Q: The target is an HTH HARE-type domain-containing protein from Sphingomonas sp. Leaf208.

Target sequence: MLDGCGTDNRNDLLIIAIEALLESGKYTGRDIVSAAVALGFKASHAGAILNANRGGNPARHRWQRGVEGVYYLHPVKMAA

Starting antibody Fv, numbered sequentially along each chain: VH: QVQLQQPGTDLVKPGASVKLSCKASGYTFIFAVAHWVKQRPGQGLEWIGNIIPFFGDINQNEKFKNKATLTVDKSSSTAYMHLSSLTSEDSAVYYCAISRRSSGYWGQGTTLTVSS VL: DIVMTQSQKFMSTSVGDRVSVTCKASQNVYNNLAWYQQKPGQSPKALIYSASYRYSGVPDRFTGSGSGTDFTLTISDVQSEDLTEYFCEQLSGGSSTFGGGTKLEIK

Modelled complex:
Amino acid sequence: MLDGCGTDNRNDLLIIAIEALLESGKYTGRDIVSAAVALGFKASHAGAILNANRGGNPARHRWQRGVEGVYYLHPVKMAA
Amino acid sequence: QVQLQQPGTDLVKPGASVKLSCKASGYTFIFAVAHWVKQRPGQGLEWIGNIIPFFGDINQNEKFKNKATLTVDKSSSTAYMHLSSLTSEDSAVYYCAISRRSSGYWGQGTTLTVSS
Amino acid sequence: DIVMTQSQKFMSTSVGDRVSVTCKASQNVYNNLAWYQQKPGQSPKALIYSASYRYSGVPDRFTGSGSGTDFTLTISDVQSEDLTEYFCEQLSGGSSTFGGGTKLEIK
């Protein structure tokens, strides 16, 4: 499935996958990582990418984790 | 821009099956989330399920578990929904919709008529 | 199933007014709430995602607010083309439900 991807491309692909999973309705860390594993990613890699892009600043982070452990996407900033 | 092409109408007999299509053109179908939605005449919207075309991940309304099957053809950028064992309750407009971050698009819908 | 309730089926307003459409979830849906517009005989149009963010190309007179169970779509400076139907949708835990809709009518 992911054979055509280099290492840098696998990081980017995992980011894309997590964003699509969130938009498709998966939003707990457990569900996101389990779905990523089913897609051919390693659990540790999915967890690392999920944590690395998490934060409260939409300019710097792709998603946030709320106090109940539910993830949500930050909006894409539109050019004015 | 993204355009979603759905056949306008389909007329089928009770008990038959039908495969509805949604062909995307323009931006990246493969990384989007493709949704299917049912709307019966004069009624609201009912979510059937979604699929992530590149990954094949499916979420589906349990009500439609034995009615609808979601697939994709990545090479033609086409999402499919197969509806089985059709009854008059399946007569509706069926929409496909594609979402990717801040972008969301709906097809024009296929009007399915199941007539005895 | 999570039930999405739009308590007012019809609302009367005038061009230039400010109107608010409400949507209530039967349980916490966090910010996983979207708003759509649907004109008669047409497919829905995406307006708001994640409770408060506009989809690309949506005029800024459309504003979404709320979280948890209570959500509002506010239309400021109502235009004649806004006098149509609005639906909310939640998508939580791999399942989605829509509200029953609210039709805005001219007064």

A: Every structure and effect here comes from computer prediction, with nothing measured in a lab.

Q: What does VH F54M/S103R do, in CDR-H2 and CDR-H3?

A: The predicted effect is positive, so this mutant becomes the baseline. VH Phe54 lies against target Leu2, whereas Met54 reaches Ala17 and Leu39 on the target's helices. A flexible hydrophobic chain may suit that surface better than a rigid ring. VH position 103 makes no steady contact either way, but neither substitution is tested alone.

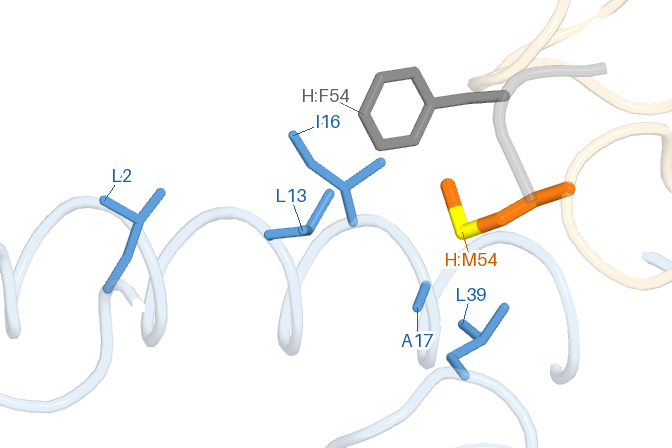
VH F54M near target Leu2, Ala17 and Leu39, with the old side chain gray, the new one orange and target residues blue. Only one of the repeated predictions is pictured each time, with dashes for its possible hydrogen bonds; a bond that most other predictions lack is treated as absent in the text.

Q: And VL Y30L/G94R, in CDR-L1 and CDR-L3?

A: It is expected to be a weaker binder. VL Tyr30 only grazes target Val67, and leucine loses even that. VL Arg94 presses against target Lys26, which glycine merely brushes, so bringing two positive side chains together may carry a cost.

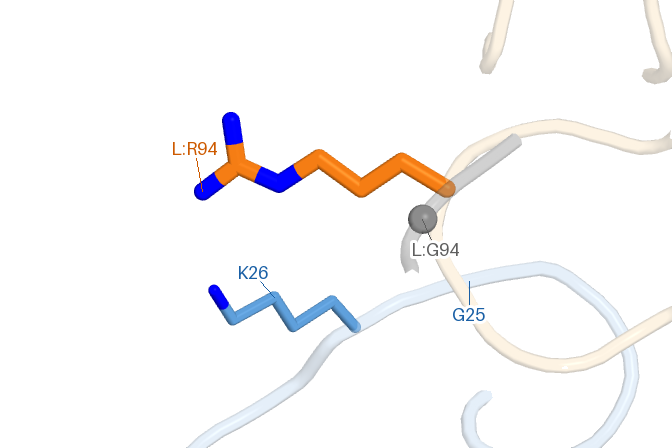
VL G94R with target Gly25 and Lys26.

Q: What about VH I30F/I52L/F55L with VL N32Y?

A: This is expected to be a stronger binder, and all four are carried forward. Two previously idle CDR1 positions engage: VH Phe30 covers target Met1 and Leu2, while VL Tyr32 rests on target Tyr72 and Leu73 and hydrogen-bonds to the latter's backbone. In CDR-H2, Leu52 keeps isoleucine's contacts. VH Leu55 retains target Ala35 and Leu39 but gives up Ala17 and Leu21, both now touched by VH Met54. The added hydrophobic coverage plausibly helps, though no single substitution can be credited.

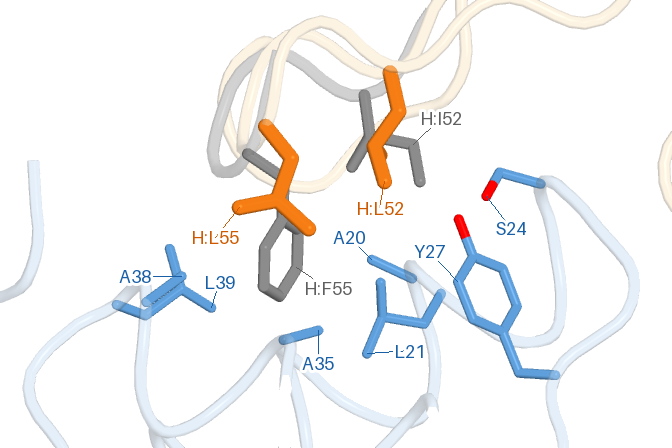
VH F55L and I52L with target Ala20, Leu21, Ser24, Ala35 and Leu39.

Q: How does VH D57I with VL S50T fare?

A: The prediction is essentially unchanged, and the baseline stays. In CDR-H2, Ile57 trades aspartate's hydrogen bond to target Tyr27 for packing, while VH Asn59 picks up a bond to that tyrosine, perhaps compensating. In CDR-L2, Thr50 sits on target Pro75 as serine does.

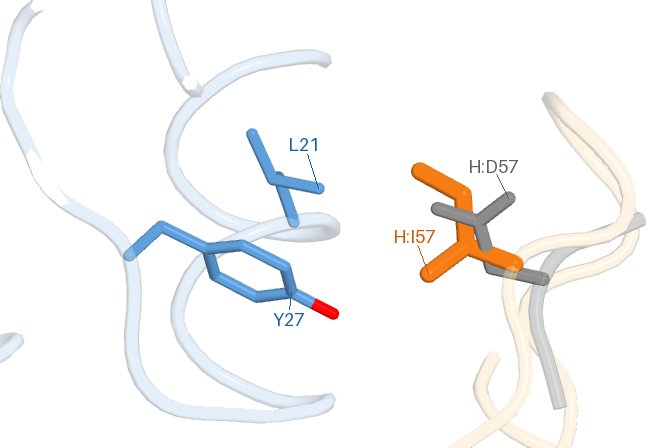
VH D57I with target Leu21 and Tyr27.

Q: What of VH S102T with VL S50R?

A: Here the predicted effect is negative. In CDR-H3, Ser102's backbone hydrogen bond to target Glu23 gives way to threonine packing on Val76 and Met78. VL Arg50 adds a bond to the target's Leu73 backbone, but VH Asn59 and VL Tyr49 lose backbone bonds to target Ser24 and Met78. The larger side chains may unsettle their neighbours.

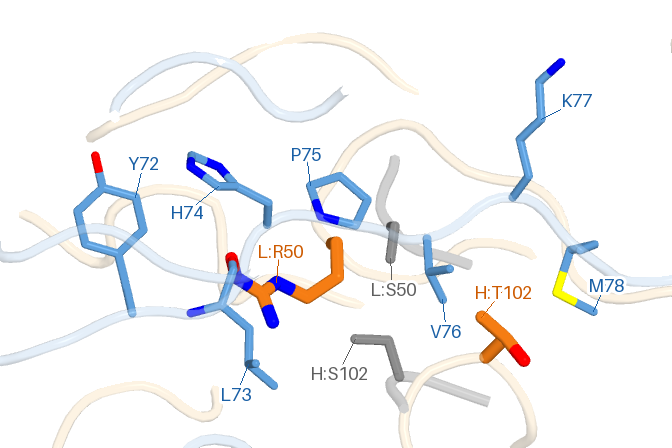
VL S50R and VH S102T along the target stretch from Tyr72 to Met78.

Q: And VH M54Y/R103S?

A: A weaker binder is expected, with a shifted pose. VH Met54 spans target Ala17, Ala20, Leu21 and Leu39, while tyrosine reaches only Leu13 and Ala17. As with phenylalanine, the ring may fit this patch poorly. However, VH Ser103 also drops the contact that arginine makes with target Met78 in this baseline, so either change could matter.

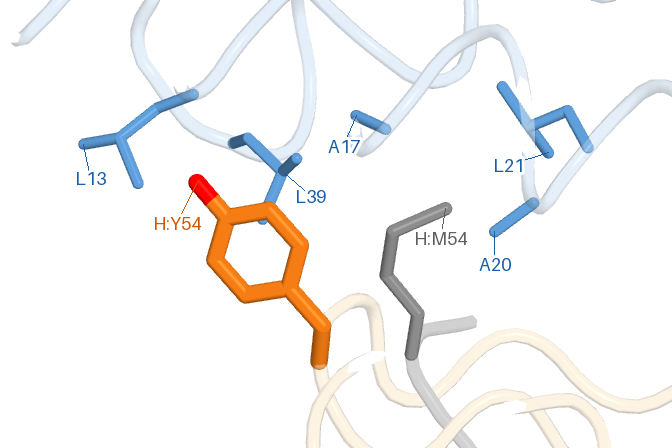
VH M54Y with target Leu13, Ala17, Ala20, Leu21 and Leu39.

Q: What happens with VH L52I/Y105L plus VL Y49T/G93Y?

A: The predicted effect is strongly negative. The clearest loss is at VL framework position 49, where tyrosine packs on target Met78 and hydrogen-bonds to the Val76 and Met78 backbones, and threonine reaches neither. In CDR-L3, Tyr93 loses glycine's light touch on target Gly25 and Lys26. VH Ile52 keeps leucine's partners, and VH position 105 stays off the target. The VL changes are the likelier causes.

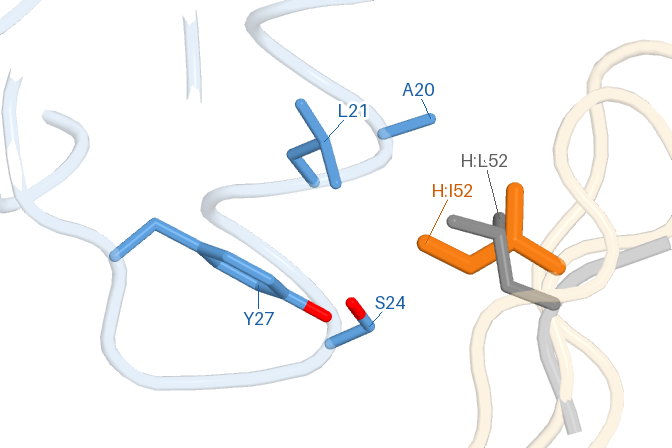
VH L52I with target Ala20, Leu21 and Ser24.

Q: How about VL Y49K/G94P?

A: It is expected to be a much weaker binder. VL Lys49 only skims target Val76, losing the tyrosine's packing and hydrogen bonds. VL Pro94 loses glycine's faint contact with target Ser24 through Lys26. Both arginine and proline at VL 94 accompany setbacks, so the loop may need glycine's small size or flexibility.

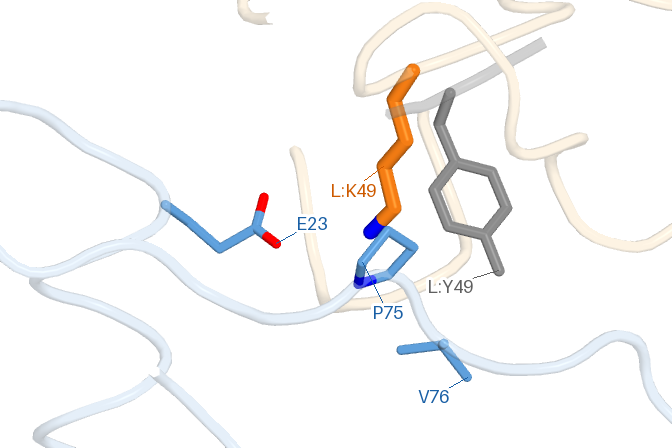
VL Y49K near target Glu23, Pro75 and Val76, with the old binder overlaid on the new pose.

Q: What does VH D57E/S99R do?

A: The predicted effect is positive, making this the new baseline. The longer VH Glu57 leans on target Leu21 instead of bonding to Tyr27, which VH Asn59 takes over, and VH Leu55 gains target Ala38. In CDR-H3, Arg99 gives up serine's hydrogen bond to target Glu23 and hardly touches it, although their opposite charges could still attract. VH Arg101 also loses a salt bridge to target Glu19, so the contacts explain the gain only partly.

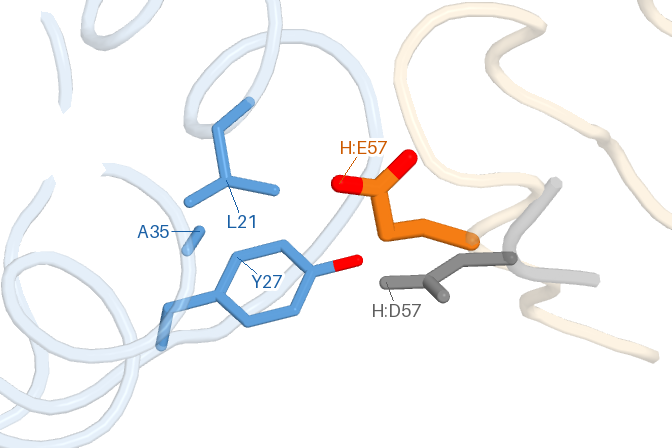
VH D57E with target Leu21, Tyr27 and Ala35.

Q: And VH S102G with VL Y30G?

A: The predicted effect is neutral, so neither is kept. VH Ser102 now only brushes target Glu23, Pro75 and Val76, and glycine brushes Met78. VL position 30 has no steady contact either way, leaving little to lose.

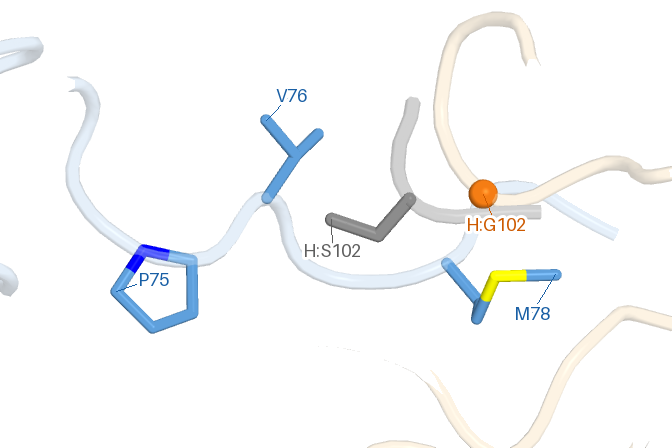
VH S102G with target Pro75, Val76 and Met78.

Q: What about VL Y32M/Y49F?

A: It is expected to bind about as well as the baseline, which stays. VL Met32 loses tyrosine's bond to the target's Leu73 backbone and its packing on Pro75. VL Phe49 no longer packs on target Met78 and just grazes Val76. These contacts appear dispensable here. Compared with threonine or lysine, phenylalanine may preserve a useful aromatic shape at VL 49, though those mutants carry other changes.

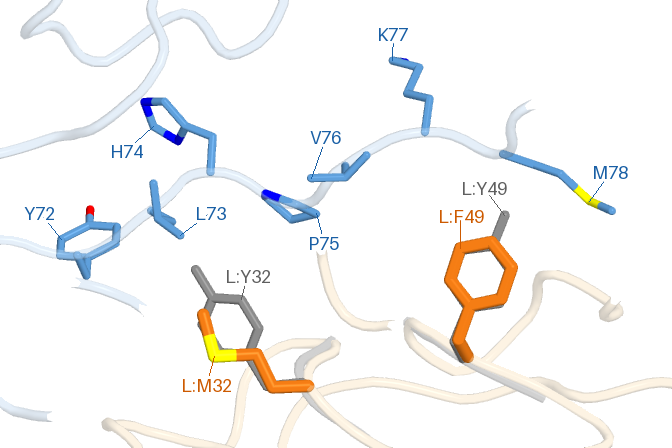
VL Y32M and Y49F beside the target stretch from Tyr72 to Met78.

Q: How does VH T28I/V33I/N59R with VL N31D fare?

A: A far weaker binder is expected. In CDR-H1, Ile28 gains target Cys5, and Ile33 keeps valine's contacts with Glu23 and Ser24. In CDR-H2, Arg59 still bonds to target Tyr27, but both it and VH Asn50 are left without a bond to the Ser24 backbone. VL Asp31 loosens asparagine's hold on target Pro75. Extra bulk around target Ser24 may be disrupting a close polar fit.

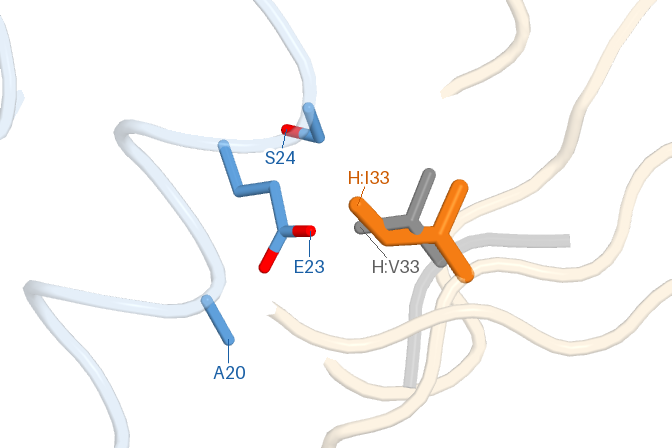
VH V33I with target Ala20, Glu23 and Ser24.

Q: And VH P53V/G56D, both in CDR-H2?

A: The predicted effect is negative. Neither position contacts the target steadily before or after, yet VH Asn50 loses its bond to target Ser24 and VH Leu55 leaves Ala38. Proline and glycine probably shape the loop that presents these side chains.

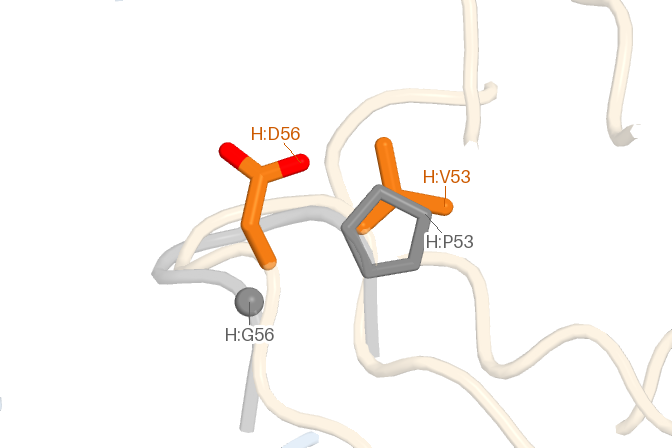
VH P53V and G56D, with no target residue close enough to show.

Q: What of VL Y30G/S95R?

A: No real change is predicted, and the baseline stands. These CDR-L1 and CDR-L3 positions lack steady target contacts with either side chain, which may explain their tolerance.

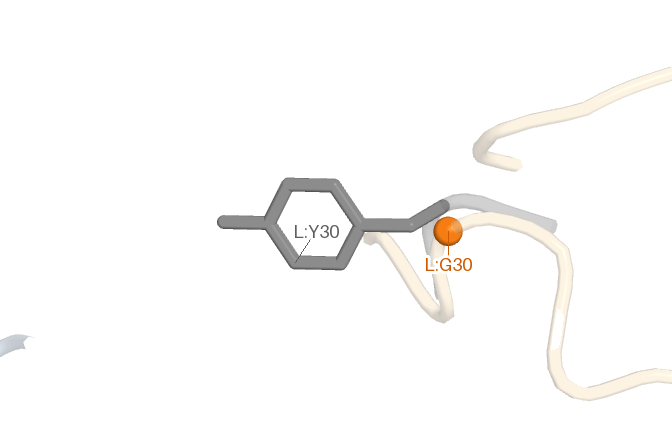
VL Y30G, with no target residue close enough to show.

Q: What does VL S92Y/S96G do in CDR-L3?

A: The predicted effect is negligible, so the pair is dropped. VL Tyr92 gains packing on target Lys26, while VL position 96 stays out of contact. Meanwhile VH Asn50 and Asn59 lose bonds to target Ser24 and Tyr27, possibly cancelling the gain.

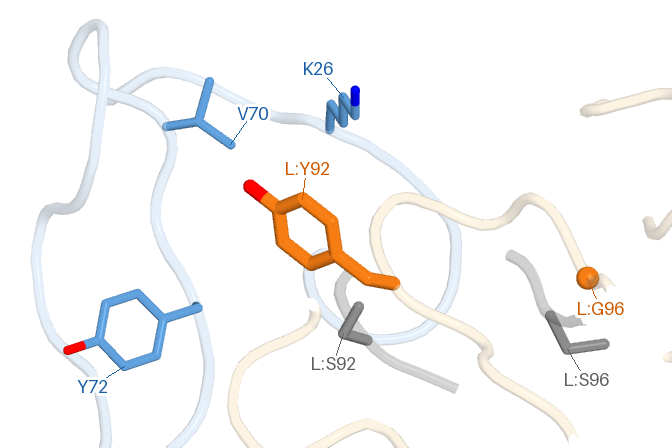
VL S92Y and S96G near target Lys26, Val70 and Tyr72.

Q: And VH A34M with VL L91Y?

A: It is expected to be neither stronger nor weaker, leaving the baseline in place. These CDR-H1 and CDR-L3 positions make no steady target contact before or after. VH Arg103 slips off target Met78 at no apparent cost.

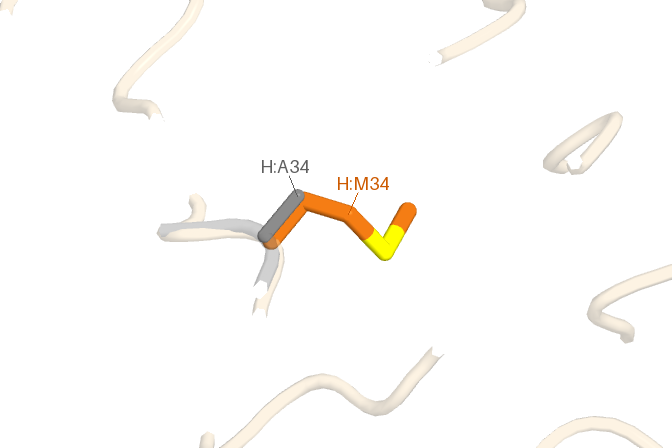
VH A34M, with no target residue close enough to show.

Q: Which design comes out best overall?

A: The one carrying VH I30F/I52L/F54M/F55L/D57E/S99R/S103R and VL N32Y. It is expected to be a much stronger binder than the start, and its interface is confidently predicted.

Final sequence: VH: QVQLQQPGTDLVKPGASVKLSCKASGYTFFFAVAHWVKQRPGQGLEWIGNILPMLGEINQNEKFKNKATLTVDKSSSTAYMHLSSLTSEDSAVYYCAIRRRSRGYWGQGTTLTVSS VL: DIVMTQSQKFMSTSVGDRVSVTCKASQNVYNYLAWYQQKPGQSPKALIYSASYRYSGVPDRFTGSGSGTDFTLTISDVQSEDLTEYFCEQLSGGSSTFGGGTKLEIK

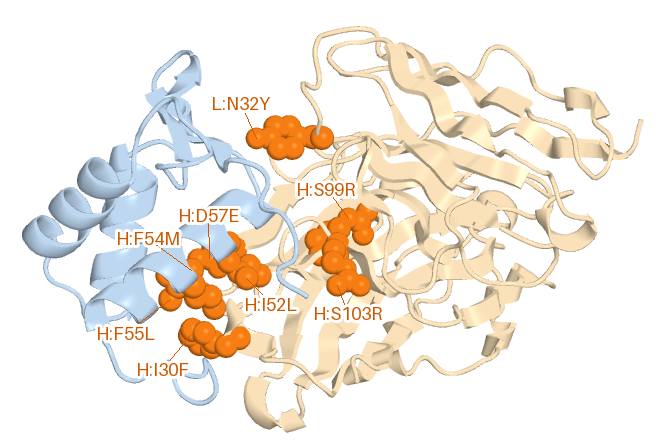
The whole final complex, with the target pale blue, the binder pale orange and side chains that differ from the start as orange spheres.

Q: What does this target want from a binder?

A: The predictions favor broad hydrophobic coverage. Aromatic VH Phe30 and Phe31 cover the target's N-terminal residues and nearby helical surface, while aliphatic VH Leu52, Met54 and Leu55 fit against target Ala17, Ala20, Leu21, Ala35, Ala38 and Leu39. Beside this patch, they favor compact VH Val33 and the polar VH Asn50 and Asn59, which hydrogen-bond to the target's Ser24 backbone. VH Glu57 and Arg99 are favored as a pair.

Along target Leu73 to Met78, the predictions favor an aromatic ring at VL 49 and accept tyrosine or methionine at VL 32. They argue against a ring at VH 54, arginine at VL 50, extra bulk near target Ser24, and replacing VH Pro53 and Gly56 or VL Gly93 and Gly94. Each of these preferences is inferred from substitutions made in combination.